# Antibody substitutions against an S1 motif domain

The target is the S1 motif domain of polyribonucleotide nucleotidyltransferase from Rubrobacter xylanophilus.

Target sequence: GDIYVGKVVKTTNFGAFVELTPGRDGLLHISRLAPGKQRVRRVEDVLNEGDVVKVRVLEIDKQNRISLEMV

Starting antibody Fv, numbered sequentially along each chain: VH: QVQLVQSGAEVKKPGASVKVSCKASGYNFGFYFMHWVRQAPGQGLEWMGRIFPLNGRIKYAPRLQDRVTMTRDTSTSTVYMELSSLRSEDTAVYYCARLQFDDEDDDYWGQGTTVTVSS VL: DVVMTQSPLSLPVTLGQPASISCKSSQSLQEPGYPDGLNWFQQRPGQSPRRLIYEASNRDSGVPDRFSGSGSGTDFTLKISRVEAEDVGVYYCMQHKHDPYTFGQGTRLEIK

Nothing here is measured in a lab: every structure and outcome is a computed prediction.

## CDR-H3 and CDR-L3

Does VH L99Q, which replaces a leucine grazing target Q38, bind more tightly or more loosely than the starting design? Far more loosely, the prediction says, and no reliable pose emerges. So slight a contact does not explain the loss; the leucine may instead support the shape of CDR-H3.

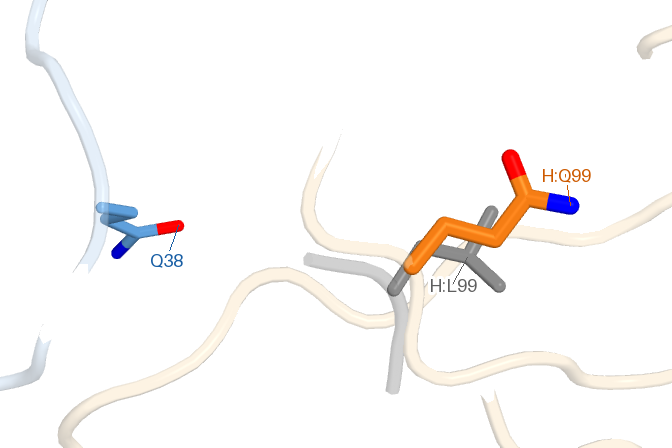
VH L99Q beside target Q38, with the old side chain gray, the new one orange and target residues blue. Each close-up shows one of several predicted models, with close polar atoms joined by dashes; the discussion ignores those that don't recur across predictions.

Is binding better after VL H96Q and K97W, which change a CDR-L3 histidine hydrogen-bonded to target R41 and a lysine that brushes it? No, it is predicted to be much worse. The candidate has no dependable pose. Lost hydrogen bonds or tryptophan's bulk could be responsible, but the two cannot be separated.

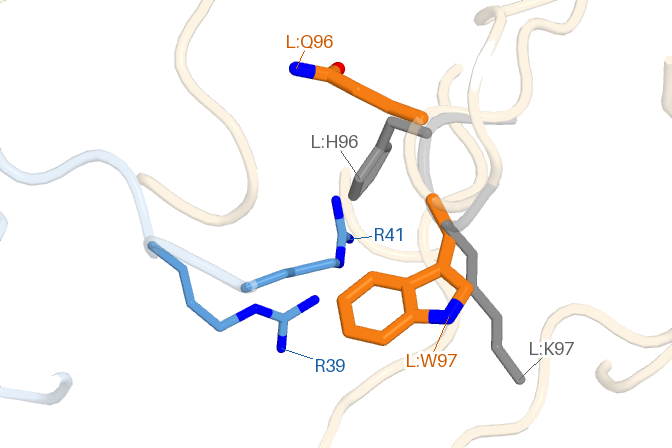
VL H96Q and K97W, overlaid on the earlier pose, with target R39 and R41.

## Around target V46 and Q38

Say we make VH F52Y, where a CDR-H2 phenylalanine rests against target V46: gain, loss or no real change? No real change in predicted binding, so the starting design stays. Tyrosine keeps the contact, suggesting that the ring does the work and the hydroxyl adds little.

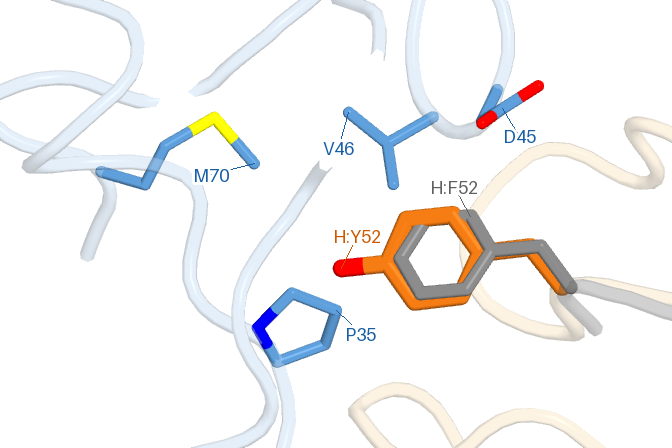
VH F52Y among target P35, D45, V46 and M70.

How does VH F33G, which removes a CDR-H1 ring lying against target Q38, stack up against the starting design? Far behind it in modelled binding. The complex becomes uncertain, plausibly because glycine leaves a gap and makes the loop more flexible.

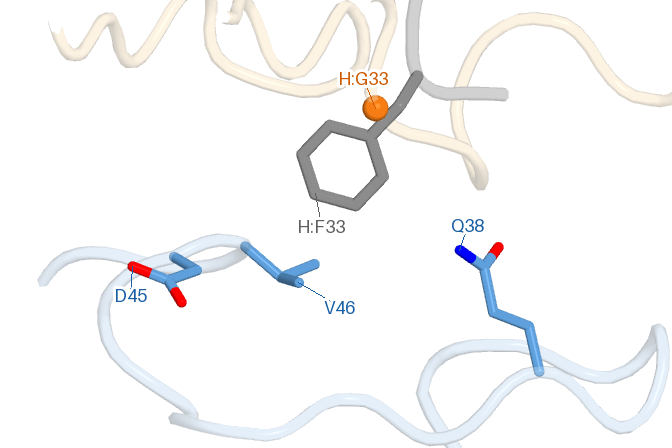
VH F33G with target Q38, D45 and V46.

## Along the target's basic loop

VH D102 in CDR-H3 only skims target K37, Q38 and R39, while VL G37 in CDR-L1 makes no lasting contact. Is VH D102Y with VL G37L an improvement or a regression? A predicted improvement, and both substitutions are carried forward.

VH Y102 lies against target R39 and R41 and hydrogen-bonds to R41, which VL L37 also touches. Arginine offers a flat charged group and a hydrocarbon stem, so either new side chain may help by covering it. Contacts also shift elsewhere: VH F31 gains target A34, K37 and a backbone hydrogen bond with Q38. Meanwhile, VH Y32 and Q100 let go of target G36, and VH D105 loses its salt bridge to target K37.

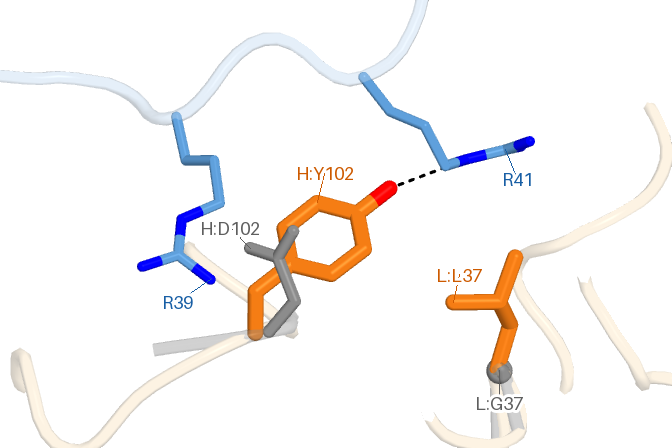
VH D102Y and VL G37L near target R39 and R41, with the old binder overlaid on the new pose.

VH Y32 now sits against target K37 and Q38, and VH F52 against target A34 and V46. Would VH Y32H with F52M be preferred over the best design so far? No, it is expected to bind far worse, and its pose is unresolved. Both substitutions replace a six-membered aromatic ring and may weaken packing, though neither is tested alone.

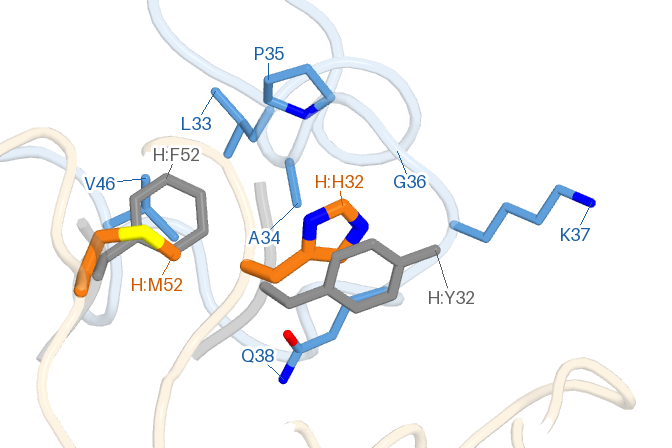
VH Y32H and F52M beside target L33 through Q38 and V46.

## CDR-H1 and CDR-H3

Do VH G30R, F101L and E104D, all at positions without steady target contact, make binding tighter or looser? Tighter, by prediction, and all three are kept. VH R30 hydrogen-bonds to the backbone of target V71, while the other two still make no lasting contact. VH Q100 loses its packing on target Q38 and a hydrogen bond to the K37 backbone. Arginine's reach may help, but indirect effects from CDR-H3 cannot be excluded.

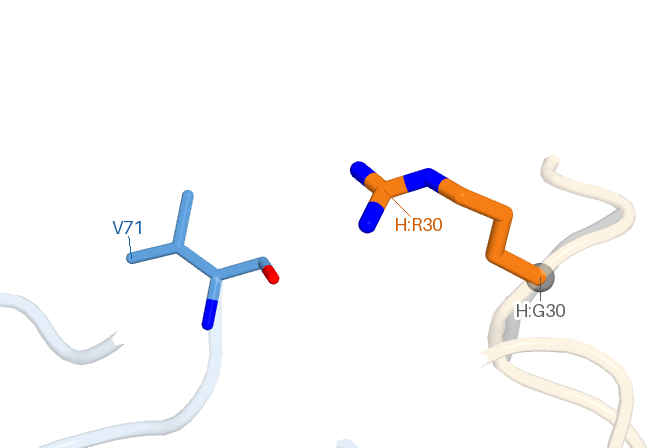
VH G30R with target V71.

Is binding better after VH Q100W, which replaces a glutamine hydrogen-bonded to target Q38? No, computed binding is far worse. Tryptophan spreads across target K37, Q38 and R39 but lacks that bond. Its bulk probably fits this polar stretch poorly: touching more residues need not help.

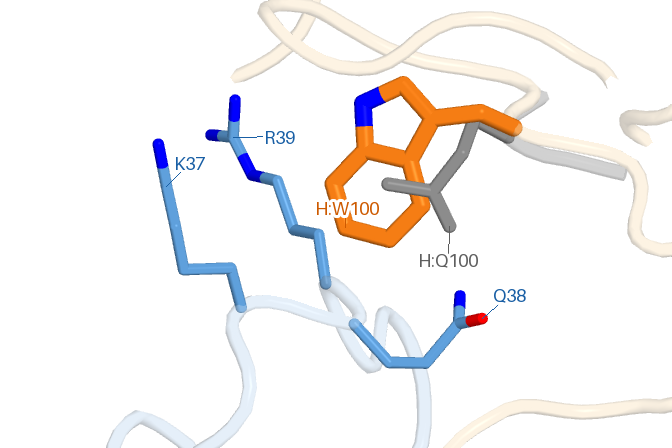
VH Q100W with target K37, Q38 and R39.

VH R30 bonds to target V71, VH F33 contacts target Q38, D45 and V46, and VH Y102 covers target R39 and R41. Say we introduce VH R30G, F33I and Y102R together: gain, loss or no real change? A large predicted loss, with no trustworthy pose. Removing two rings and placing a positive charge near target arginines could each contribute, as could the loss of the bond from VH R30.

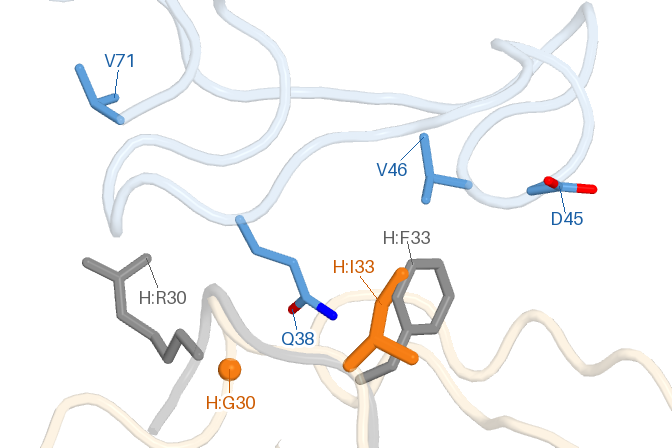
VH F33I and R30G with target Q38, D45, V46 and V71.

How does VH Y102N, which replaces the ring against target R39 and R41, compare with the best design so far? Behind it in predicted binding. Asparagine hardly reaches either arginine, the hydrogen bond to target R41 disappears, and VH N28 loses contact with target K37. This single substitution suggests that tyrosine's length and flat face matter, and that polarity alone is insufficient.

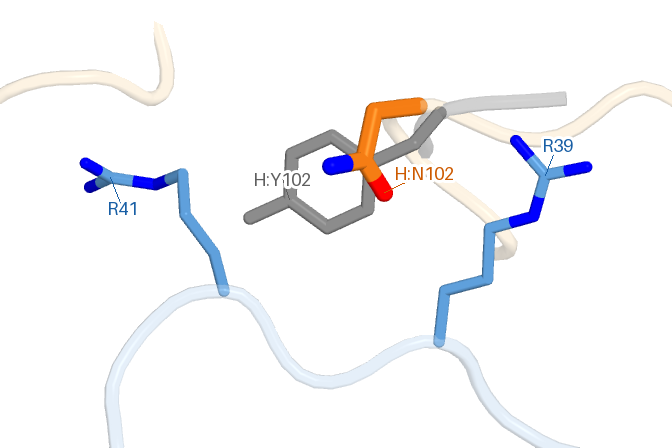
VH Y102N beside target R39 and R41.

## CDR-H2 and the surrounding loops

VH F33 nestles against target Q38, D45 and V46, and VH N55 hydrogen-bonds to the backbone of that valine. Is VH F33T with N55Y an improvement or a regression? A large regression, as modelled.

VH T33 keeps the backbone hydrogen bond to target Q38 and adds another bond to it, but the ring's packing is gone. VH Y55 trades its position's hydrogen bond for contact with target V53 and M70. VH F31 also loses target A34 and M70, and VH N28 loses target K37. The new contacts apparently fail to compensate, though either substitution could be the cause.

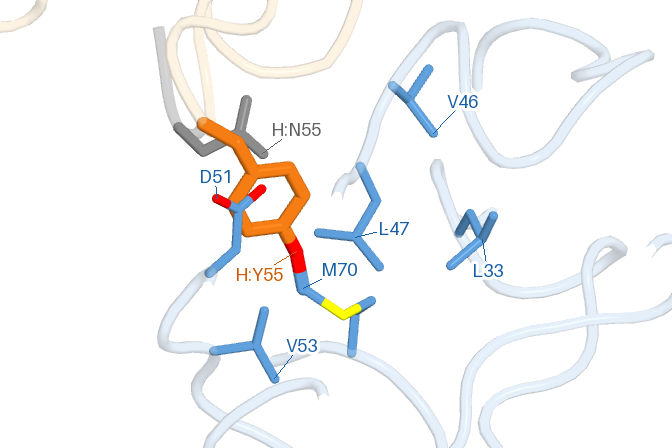
VH N55Y among target residues including V46, V53 and M70.

VH L54 touches target M70, VH Q100 hydrogen-bonds to target Q38, and VL Y34 leans on target R41. Would VH L54N and Q100N with VL Y34F be preferred over the best design so far? No, predicted binding is about equal, and none is kept.

VH N54 bonds to the backbone of target V71, and VL F34 meets target R39 and R41. VH N100 only grazes target Q38, which gains a hydrogen bond from the VH L99 backbone. Small gains and losses may cancel.

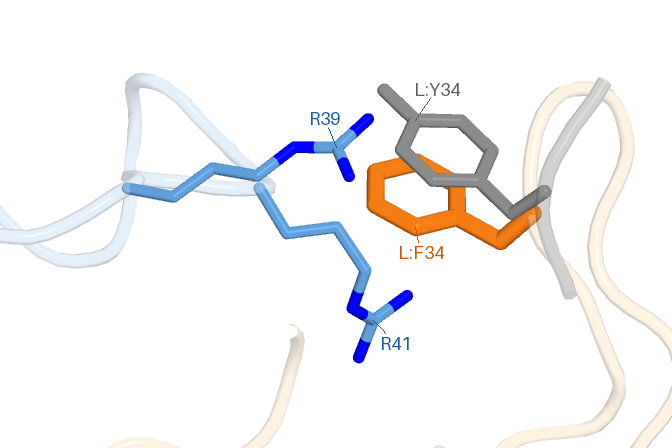
VL Y34F with target R39 and R41.

## Facing target K37 to R41

Does VH N28D, at a CDR-H1 position touching target K37, bind more tightly or more loosely than the best design so far? More tightly, according to the prediction, and it is carried forward. Aspartate keeps the same contact. Its negative charge probably suits the lysine, although no salt bridge is seen.

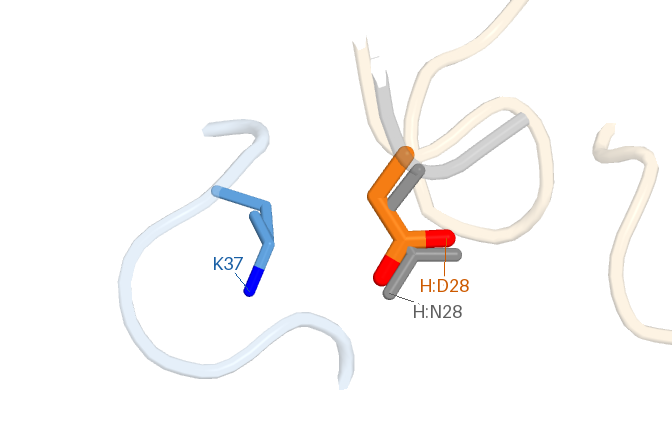
VH N28D beside target K37.

Is binding better after VH F33N, which replaces the ring against target Q38, D45 and V46? No, it is predicted to be far worse, with no convincing pose. Together with the glycine result, and consistent with the isoleucine and threonine candidates, this suggests that the site needs a large aromatic side chain.

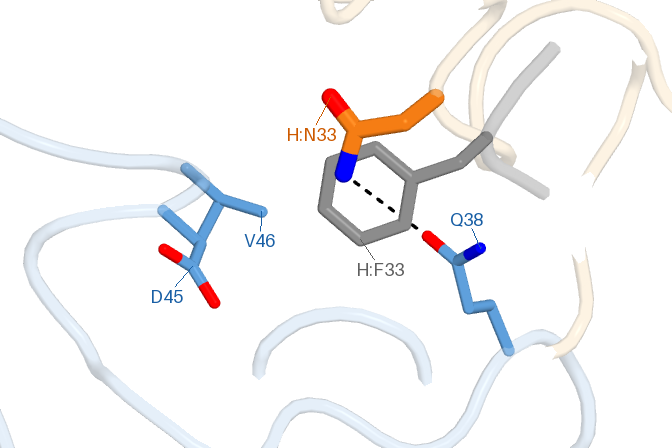
VH F33N with target Q38, D45 and V46.

Say we make VH L54G and Y102R, changing the leucine on target M70 and the tyrosine on target R39 and R41: gain, loss or no real change? A large computed loss. VH G54 makes no lasting contact, and VH R102 sits near the like charge of target R39. Packing is also lost between VH D28 and target K37, VL E31 and target R41, and VL Y34 and target R39. Repulsion is a plausible cause, but the missing leucine may share the blame.

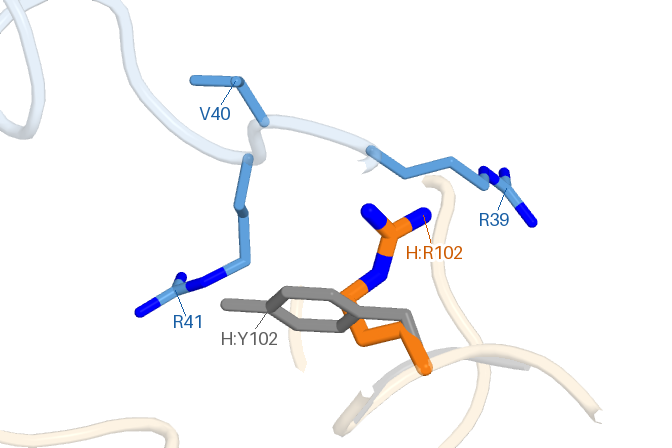
VH Y102R beside target R39, V40 and R41.

## The whole interface

The best design overall carries VH N28D, G30R, F101L, D102Y and E104D, plus VL G37L. It is predicted to bind far better than the start, with a confidently modelled interface.

Final sequence: VH: QVQLVQSGAEVKKPGASVKVSCKASGYDFRFYFMHWVRQAPGQGLEWMGRIFPLNGRIKYAPRLQDRVTMTRDTSTSTVYMELSSLRSEDTAVYYCARLQLYDDDDDYWGQGTTVTVSS VL: DVVMTQSPLSLPVTLGQPASISCKSSQSLQEPGYPDLLNWFQQRPGQSPRRLIYEASNRDSGVPDRFSGSGSGTDFTLKISRVEAEDVGVYYCMQHKHDPYTFGQGTRLEIK

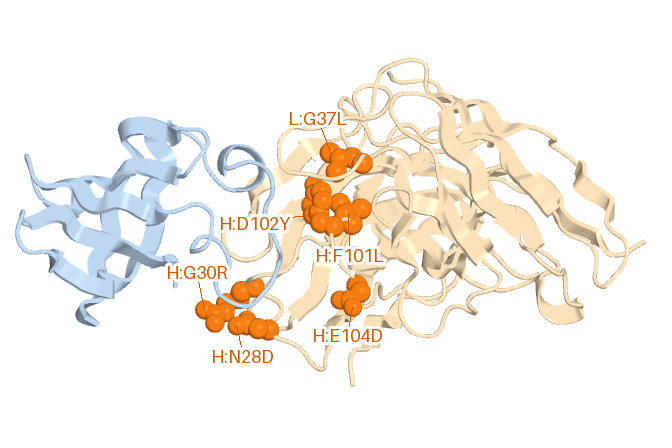
The final complex, with the target pale blue, the binder pale orange and side chains that differ from the start as orange spheres.

The predictions favor an aromatic core: VH F31, Y32 and F33 along target K37 and Q38, with phenylalanine or tyrosine at VH 52 against target V46. Nearby, VH N55 and R57 supply hydrogen bonds, and VH R50 pairs with target D45.

The target's basic loop appears to want both packing and opposite charge. VH Y102 and VL Y34 and L37 surround target R41, which also bonds to the backbones of VL H96 and K97. Acidic VH D28, VL E31 and VL D99 face target K37, R41 and R42, respectively.

The predictions argue against small side chains at VH 33, glutamine in place of VH L99, tryptophan at VH 100, and asparagine or, less certainly, a positive charge at VH 102.